# Reading side-chain changes in a nanobody against a DUF3768 protein

The target is a DUF3768 domain-containing protein from Alphaproteobacteria.

Target sequence: MISETLTRAEQIARLNDRARQGLDRTALVNFTRACLAEFCSDDTPSGLLAQAEMMKAMRQHAFVNDAHGERDFGQMTFHDTPVWFKIDYYDIDLEYGSEDPADASITRRVITIMLPSDY

Starting nanobody, numbered sequentially along the chain: QVQLVESGGGMVQPGGSLRLSCAASGFPFPVYIMAWVRRAPGKGPEWVSTISVNGGSTYYADSVKGRFTISRDNAKNTLYLQMNSLKPEDTALYYCAKGYGGVVALSVNGLAYWGQGTQVTVSS

A model of the two together, with the target as the first chain:
């Protein structure tokens, strides 16, 4: 057999899986203002629970039709409302895009949980 | 699968203008930054311009600043490059490029996928 090499997309996807599953300590997770307003406004204990439940749904998300193979964008349903997430790849300084998203040493991942209207 | 198809290249005299287009398919175009890259004869790739996902921020290499304008139409999944005041040194194969995500990239290394390119030739 020819030696197995991962595609660049799969290399990136595996790092995205680690970030999504909470295994990347340098990753940041953000909720958009619209997403927080929908589920978390004015009810702080319920809002914190809602955030935790959305993160759990993201961790458990099964990718279907991941056309470019990076597992960087997911569409899920939370309490009968569409909720999306996107993983973006920054340089370490959080200024511009990473020069190589397959290289975790120069990349900081930022996950944004959002409503379709934020898209 | 990601497809990027450039068009609008051609031969033009110095000082002339061209408009390049790039038809994108196979990915959620509005979620990704887009860019133009060029490769002059005998040279490596050179980043030309990047546009943010909503089109609100545009970035240019110093060599083209003031002469080129990048734009996008997210409803049509199309990227554009208006090139004015063309010079012989702008002669190159011009590529449409897709970023890795929504974060602006200002170099060729930050771009994930390129098209086949469209030739621009500026000569008298």
């Amino acid at each position: 057999m020819i030696s197995e090499t991962l595609t660049r997309a799969e290399q990136i996807a595996r790092l995205n899986d680690r970030a999504r599953q909470g295994l990347d300590r340098t990753a940041l997770v953000n909720f958009t203002r619209a997403c927080l307003a929908e589920f978390c406004s004015d009810d702080t204990p319920s809002g914190l629970l809602a955030q935790a439940e959305m993160m759990k749904a993201m961790r458990q998300h099964a990718f279907v039709n991941d056309a470019h193979g990076e597992r960087d964008f997911g569409q899920m349903t939370f309490h009968d409302t569409p909720v999306w997430f996107k993983i973006d790849y920054y340089d370490i300084d959080l200024e511009y895009g990473s020069e190589d998203p397959a290289d975790a040493s120069i990349t900081r991942r930022v996950i944004t949980i959002m409503l379709p209207s934020d898209y | 699968q990601v497809q990027l198809v450039e068009s609008g290249g051609g031969m033009v005299q110095p000082g002339g203008s061209l408009r390049l287009s790039c038809a994108a398919s196979g990915f959620p175009f509005p979620v990704y930054i887009m860019a133009w890259v060029r490769r002059a004869p005998g040279k490596g790739p050179e980043w030309v311009s990047t546009i943010s996902v909503n089109g609100g921020s545009t970035y240019y290499a110093d060599s083209v600043k003031g002469r080129f304008t990048i734009s996008r139409d997210n409803a049509k999944n199309t990227l554009y490059l208006q090139m004015n005041s063309l010079k012989p040194e702008d002669t190159a194969l011009y590529y449409c490029a897709k970023g890795y995500g929504g974060v602006v990239a200002l170099s060729v290394n930050g771009l994930a996928y390129w098209g086949q390119g469209t030739q621009v030739t500026v000569s008298s």

The structures and binding effects described here, however plausible, are computed rather than measured.

## 1. S107D

The starting nanobody is our reference, and its CDR3 residue Ser107 hydrogen-bonds to target Glu99. S107D is predicted to make it bind far worse. The variant has no reliable placement on the target, probably because aspartate replaces a hydrogen-bond donor with a negative charge beside another carboxylate. Ser107 stays.

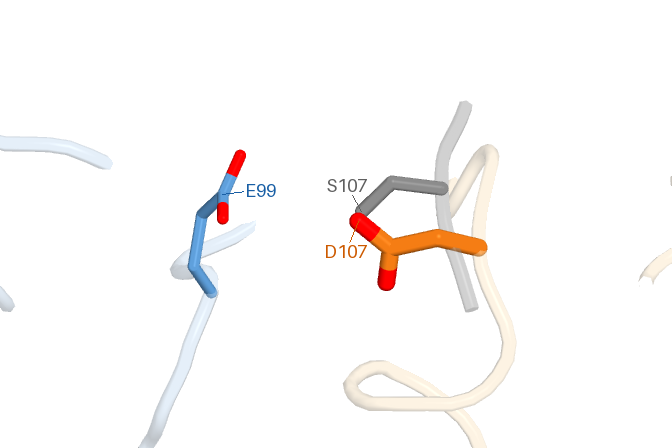
S107D beside target Glu99, with the old side chain gray, the new one orange and the target blue. Only one of the repeated predictions is pictured each time, with dashes for its possible hydrogen bonds; the text follows the consensus of the predictions, so the two can differ.

## 2. V103Y

Binder Val103, in CDR3, rests against target Asp88, Tyr90, Tyr96 and Gly97. Consider V103Y, which is expected to worsen binding sharply. No convincing complex emerges, suggesting that a site suited to valine cannot hold a large aromatic ring. The reference is unchanged.

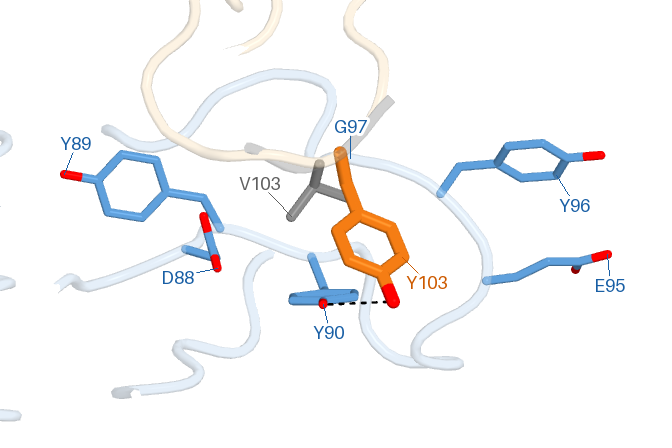
V103Y among target Asp88, Tyr90, Tyr96 and Gly97.

## 3. G26Q/Y32E/G101P

In the binder's CDR1, Gly26 grazes target Ala67, while Tyr32 lies against target His68 and Lys86 and hydrogen-bonds to Asp72. CDR3 Gly101 brushes target Lys86 and Asp88. The G26Q/Y32E/G101P variant is predicted to perform far worse than the reference and is dropped.

Its binding geometry is uncertain. Glutamate might repel target Asp72, or proline might distort CDR3, but the effects cannot be separated.

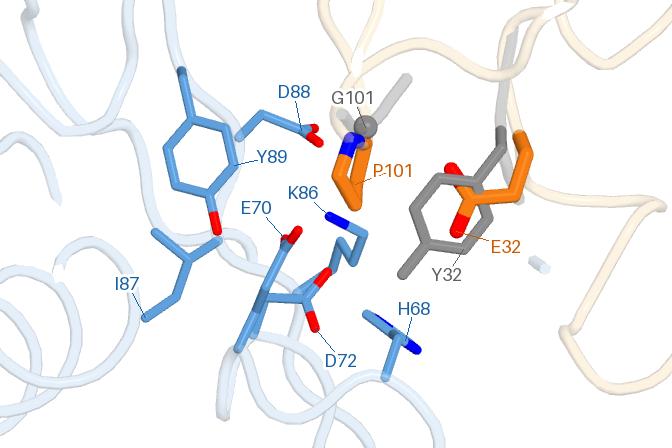
Y32E and G101P overlaid on the reference pose, near target His68, Asp72, Lys86 and Asp88.

## 4. G102S

CDR3 Gly102 hydrogen-bonds through its backbone to target Asp88. G102S makes the nanobody bind better in the prediction, and this variant becomes the reference.

The new serine has no consistent target contact, but other residues shift. Binder Tyr100 gains contact with target Glu70, and binder Ser107 trades its hydrogen bond to target Glu99 for packing and a bond to that residue's backbone. Binder Val31 loses contact with target Lys86, and binder Tyr32 loses its bond to target Asp72. These exchanges do not clearly explain the gain; serine may simply limit the loop's flexibility.

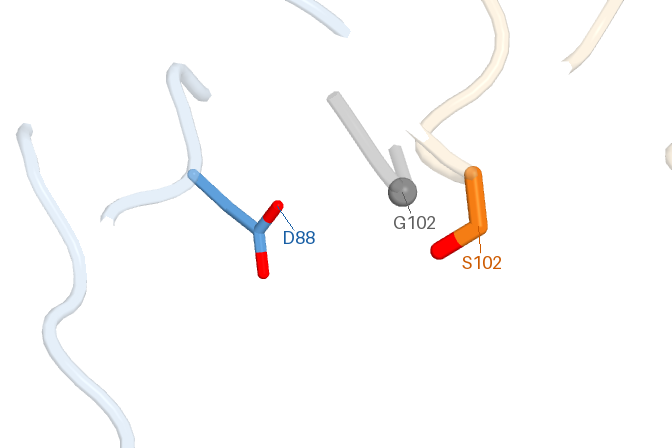
G102S next to target Asp88.

## 5. Y100V/V103I/V104N

In CDR3, Tyr100 hydrogen-bonds to target Arg8 and contacts Ile12, Glu70, Tyr89 and Pro101. Binder Val103 sits against target Asp88, Tyr90, Tyr96 and Gly97, while binder Val104 touches target Tyr96 and pairs backbones with Gly97. Consider Y100V/V103I/V104N, which greatly weakens predicted binding.

The variant cannot be placed with confidence and is set aside. Losing the well-connected tyrosine is a plausible cause, though either other change could contribute.

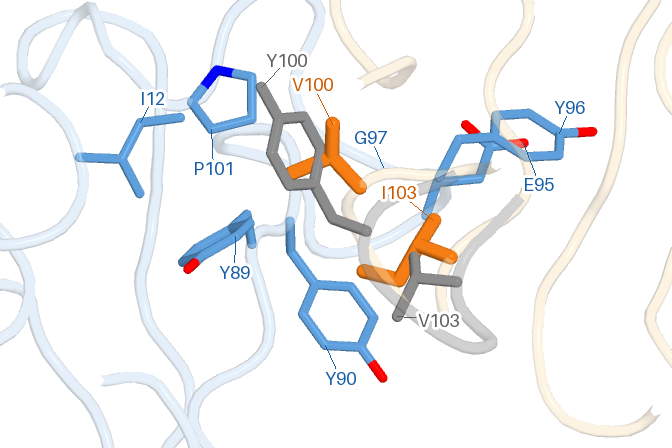
Y100V and V103I overlaid on the reference pose, near target Ile12, Tyr89, Tyr90 and Tyr96.

## 6. G101S

CDR3 Gly101 has no persistent target contact in the current reference. Against the target, the G101S variant is predicted to perform better, so it becomes the reference, carrying both new serines.

Binder Ser101 nestles against target Asp88 and Tyr89 and hydrogen-bonds to the Tyr89 backbone. Its small polar side chain probably anchors the loop to this strand. Elsewhere, binder Val31 gains contact with target Phe73, and binder Tyr32 both touches and hydrogen-bonds to target His68. Binder Tyr100 releases target Glu70, and binder Ser107 loses its packing and backbone bond with target Glu99.

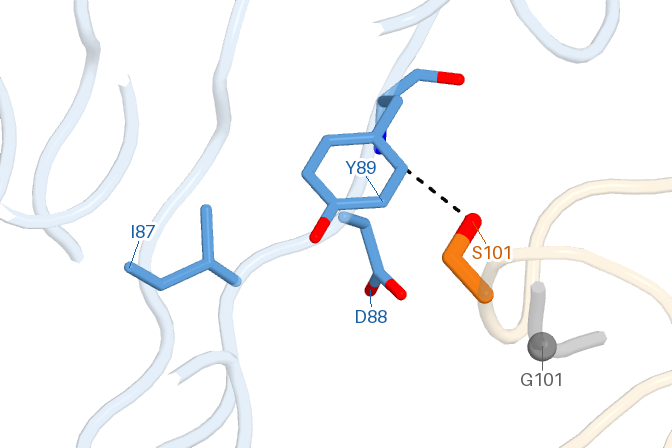
G101S alongside target Ile87, Asp88 and Tyr89.

## 7. K98A

Lys98, at the base of CDR3, makes only glancing contact with target His68. K98A is predicted to make the nanobody bind much worse, and no dependable complex results. So faint a contact does not explain the loss; the lysine may instead support the loop's shape. It is retained.

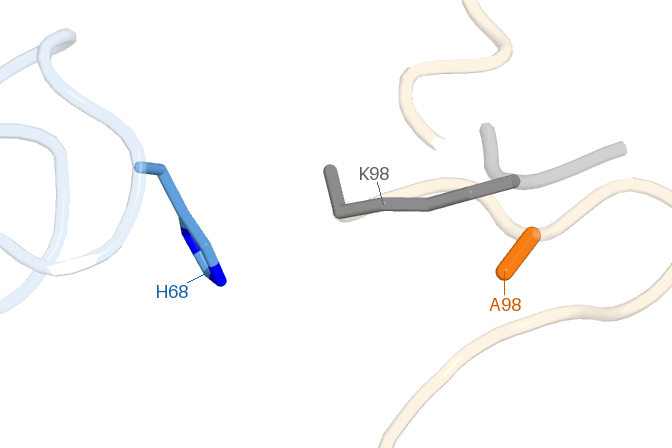
K98A near target His68.

## 8. N109L

CDR3 Asn109 just reaches target Glu99. Consider N109L, which is expected to worsen binding. The leucine does press against Glu99, but a nonpolar group may displace water from that carboxylate without offering a hydrogen bond in return. The reference keeps asparagine.

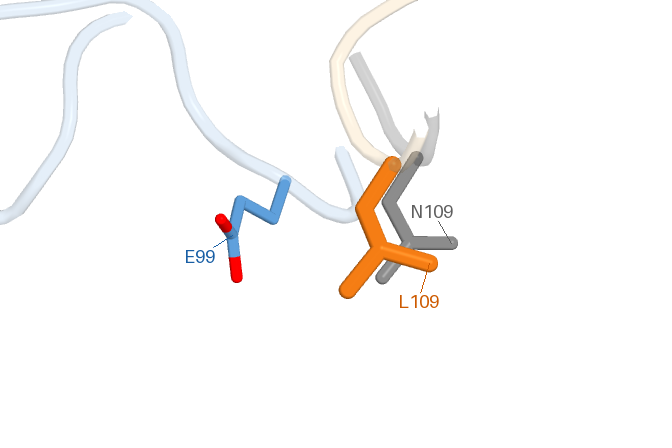
N109L beside target Glu99.

## 9. S101F

Binder Ser101 contacts target Asp88 and Tyr89, hydrogen-bonding to the latter's backbone. The S101F variant performs far worse than the reference in the prediction, with no well-defined binding mode. Phenylalanine lacks the hydroxyl and probably overfills a space that accepts glycine or serine. Ser101 remains.

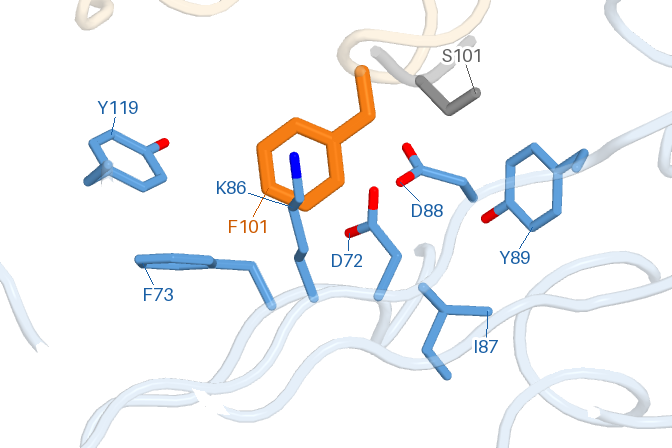
S101F amid target Phe73, Lys86, Asp88 and Tyr89.

## 10. N109P

Binder Asn109, in light contact with target Glu99, now becomes proline. N109P makes the modelled binding worse and is not kept. Like leucine, proline lies against Glu99 without a side-chain donor, and it also constrains the backbone. Closer contact here seems a poor substitute for a polar group.

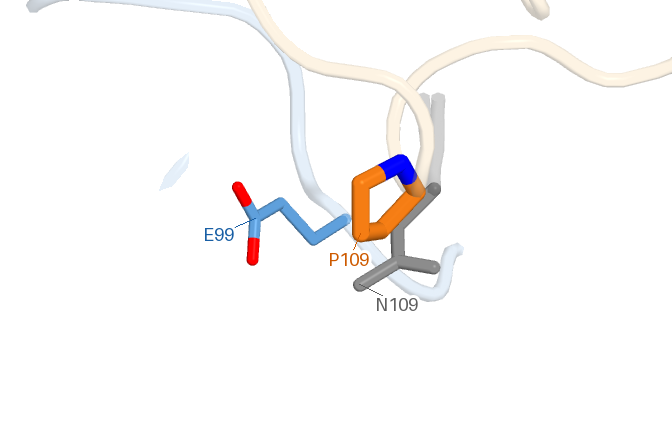
N109P beside target Glu99.

## 11. S102P/S107T/N109G

In the current reference, binder Ser102 hydrogen-bonds to target Lys86 and Asp88, and its backbone also bonds to Asp88. Binder Ser107 hydrogen-bonds to target Glu99, which binder Asn109 skims. Consider S102P/S107T/N109G, which is predicted to worsen binding severely.

No trustworthy placement is found, and the reference stands. Proline has neither a hydroxyl nor a backbone NH to donate, making S102P a reasonable suspect, although it is not tested alone.

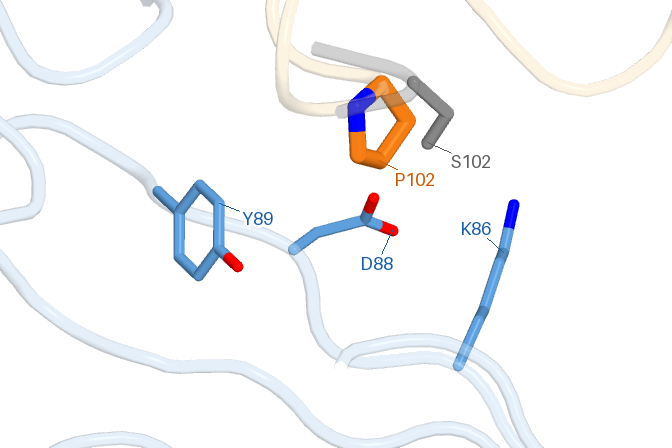
S102P overlaid on the reference pose, near target Lys86, Asp88 and Tyr89.

## 12. F27R

CDR1 Phe27 only brushes target Ala67. Against the target, the F27R variant is expected to perform far worse than the reference, and its position is left unresolved. The target contact offers little explanation. Phenylalanine here often tucks into a nanobody's own fold, so a charged replacement may unsettle CDR1. Phe27 stays.

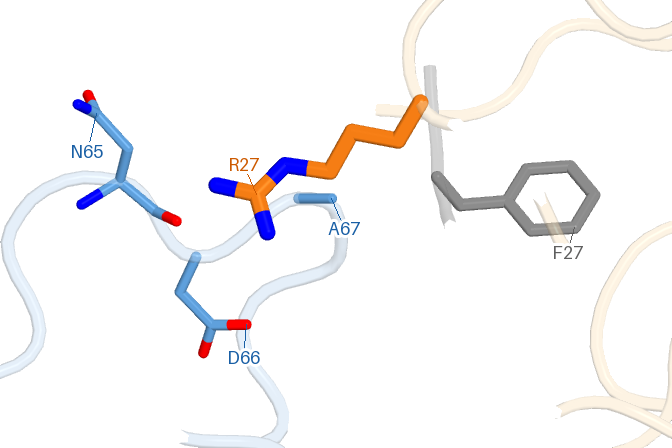
F27R overlaid on the reference pose, near target Asn65, Asp66 and Ala67.

## 13. Y100A/V103I/L106F

Binder Tyr100 bonds to target Arg8 and touches Ile12, Tyr89 and Pro101. Binder Val103 occupies its site by target Tyr90 and Tyr96, and CDR3 Leu106 also leans on that Tyr96. Y100A/V103I/L106F is predicted to make the nanobody bind far worse.

The variant lacks a credible binding mode and is discarded. Alanine would give up the tyrosine's packing and hydrogen bond, but both variants that remove Tyr100 also carry V103I, so the cause remains open.

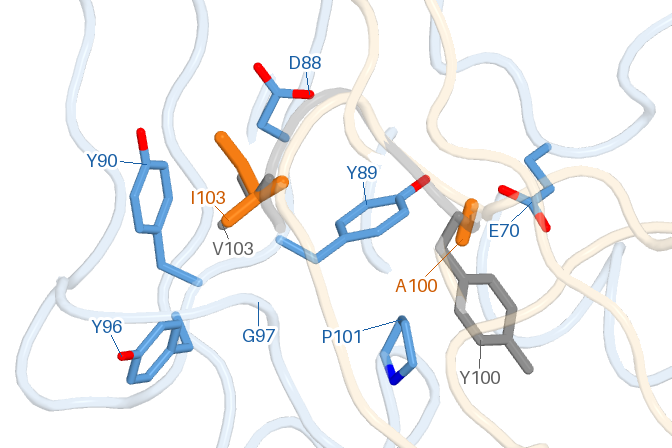
Y100A and V103I near target Tyr89, Tyr90, Tyr96 and Pro101.

## 14. S101G/L106I/N109D

Binder Ser101 engages target Asp88 and Tyr89, binder Leu106 rests on target Tyr96, and binder Asn109 grazes target Glu99. Consider S101G/L106I/N109D, which sharply worsens computed binding and is not carried forward.

The complex is too uncertain to show new contacts. Restoring glycine undoes an earlier gain, aspartate may repel target Glu99, and isoleucine's different branching could add to the cost.

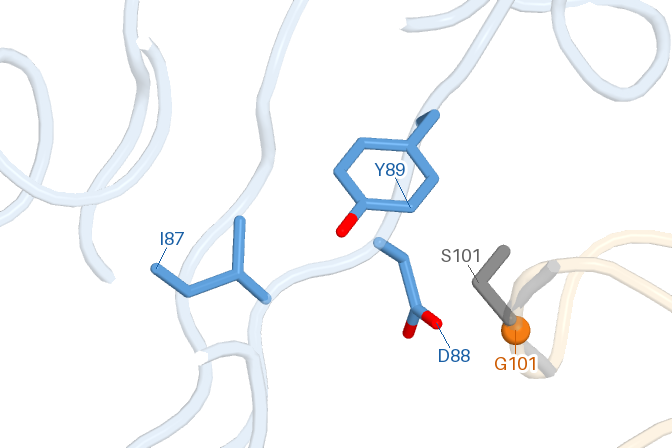
S101G alongside target Ile87, Asp88 and Tyr89.

## 15. G26L/K98Q/V103Y

Binder Gly26 and Lys98 lightly touch target Ala67 and His68, respectively, while binder Val103 meets target Asp88, Tyr90, Tyr96 and Gly97. The G26L/K98Q/V103Y variant is predicted to perform far worse than the reference, which is kept.

The variant finds no clear position on the target. V103Y alone produces a large loss in the starting design and could be sufficient here, though replacing Lys98 may also matter.

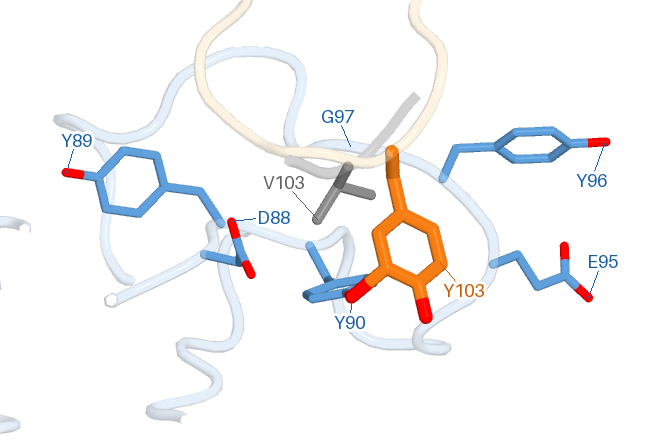
V103Y among target Asp88, Tyr90, Tyr96 and Gly97.

## 16. V31I/V104I/S107T

CDR1 Val31 contacts target Phe73 and Tyr119. Binder Val104 touches target Tyr96 and pairs backbones with Gly97, and binder Ser107 hydrogen-bonds to target Glu99. V31I/V104I/S107T is predicted to make the nanobody bind better, and it becomes the reference.

The new residues keep the same partners. Each adds one carbon while preserving its chemistry, which may fill space more snugly or steady the loops, but no single change can be credited. Threonine's acceptance here also suggests that it is not the main problem in variant 11.

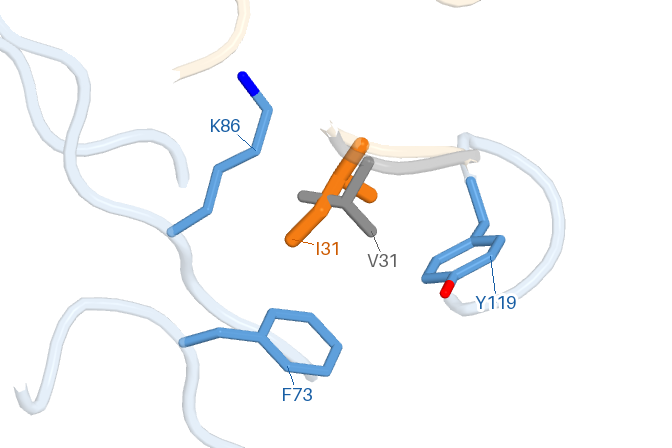
V31I near target Phe73, Lys86 and Tyr119.

## What this target wants from a binder

The best design is variant 16, which carries V31I/G101S/G102S/V104I/S107T relative to the start. It is predicted to bind far better than the starting nanobody, with a confidently modelled interface.

Final sequence: QVQLVESGGGMVQPGGSLRLSCAASGFPFPIYIMAWVRRAPGKGPEWVSTISVNGGSTYYADSVKGRFTISRDNAKNTLYLQMNSLKPEDTALYYCAKGYSSVIALTVNGLAYWGQGTQVTVSS

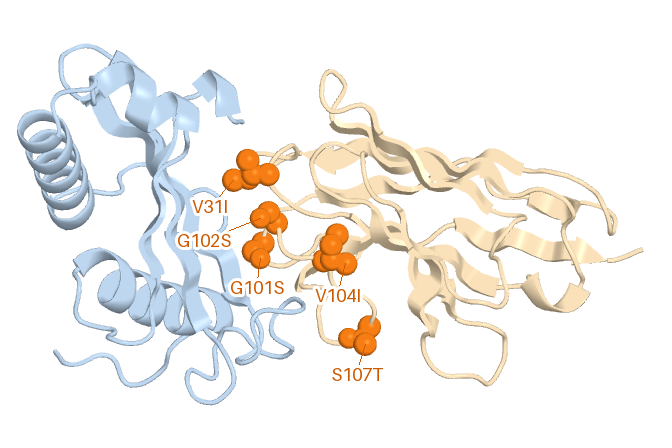
The final complex, with the target pale blue, the binder pale orange and side chains that differ from the start as orange spheres.

The predictions favor an interface carried mainly by CDR3. Binder Tyr100 offers a hydrogen bond to target Arg8 and a broad ring to Ile12, Tyr89 and Pro101. Small hydroxyl-bearing residues suit binder positions 101 and 102, bonding along the target strand at Lys86, Asp88 and Tyr89. The binder's aliphatic Val103, Ile104 and Leu106 gather around target Tyr96, with Ile104 pairing backbones with target Gly97. Serine or threonine at binder position 107 supplies a donor for target Glu99.

CDR1 adds a second patch, with Pro28, Pro30 and Ile31 covering target Phe73 and Tyr119, and binder Tyr32 hydrogen-bonding to target His68 and Asp72. Framework Val2 also meets target His68.

In the binder, the predictions disfavor aromatic bulk at 101 or 103, a negative charge at 107, and leucine or proline at 109. They also favor keeping Phe27 and Lys98, since a residue that scarcely meets the target can still be costly to replace.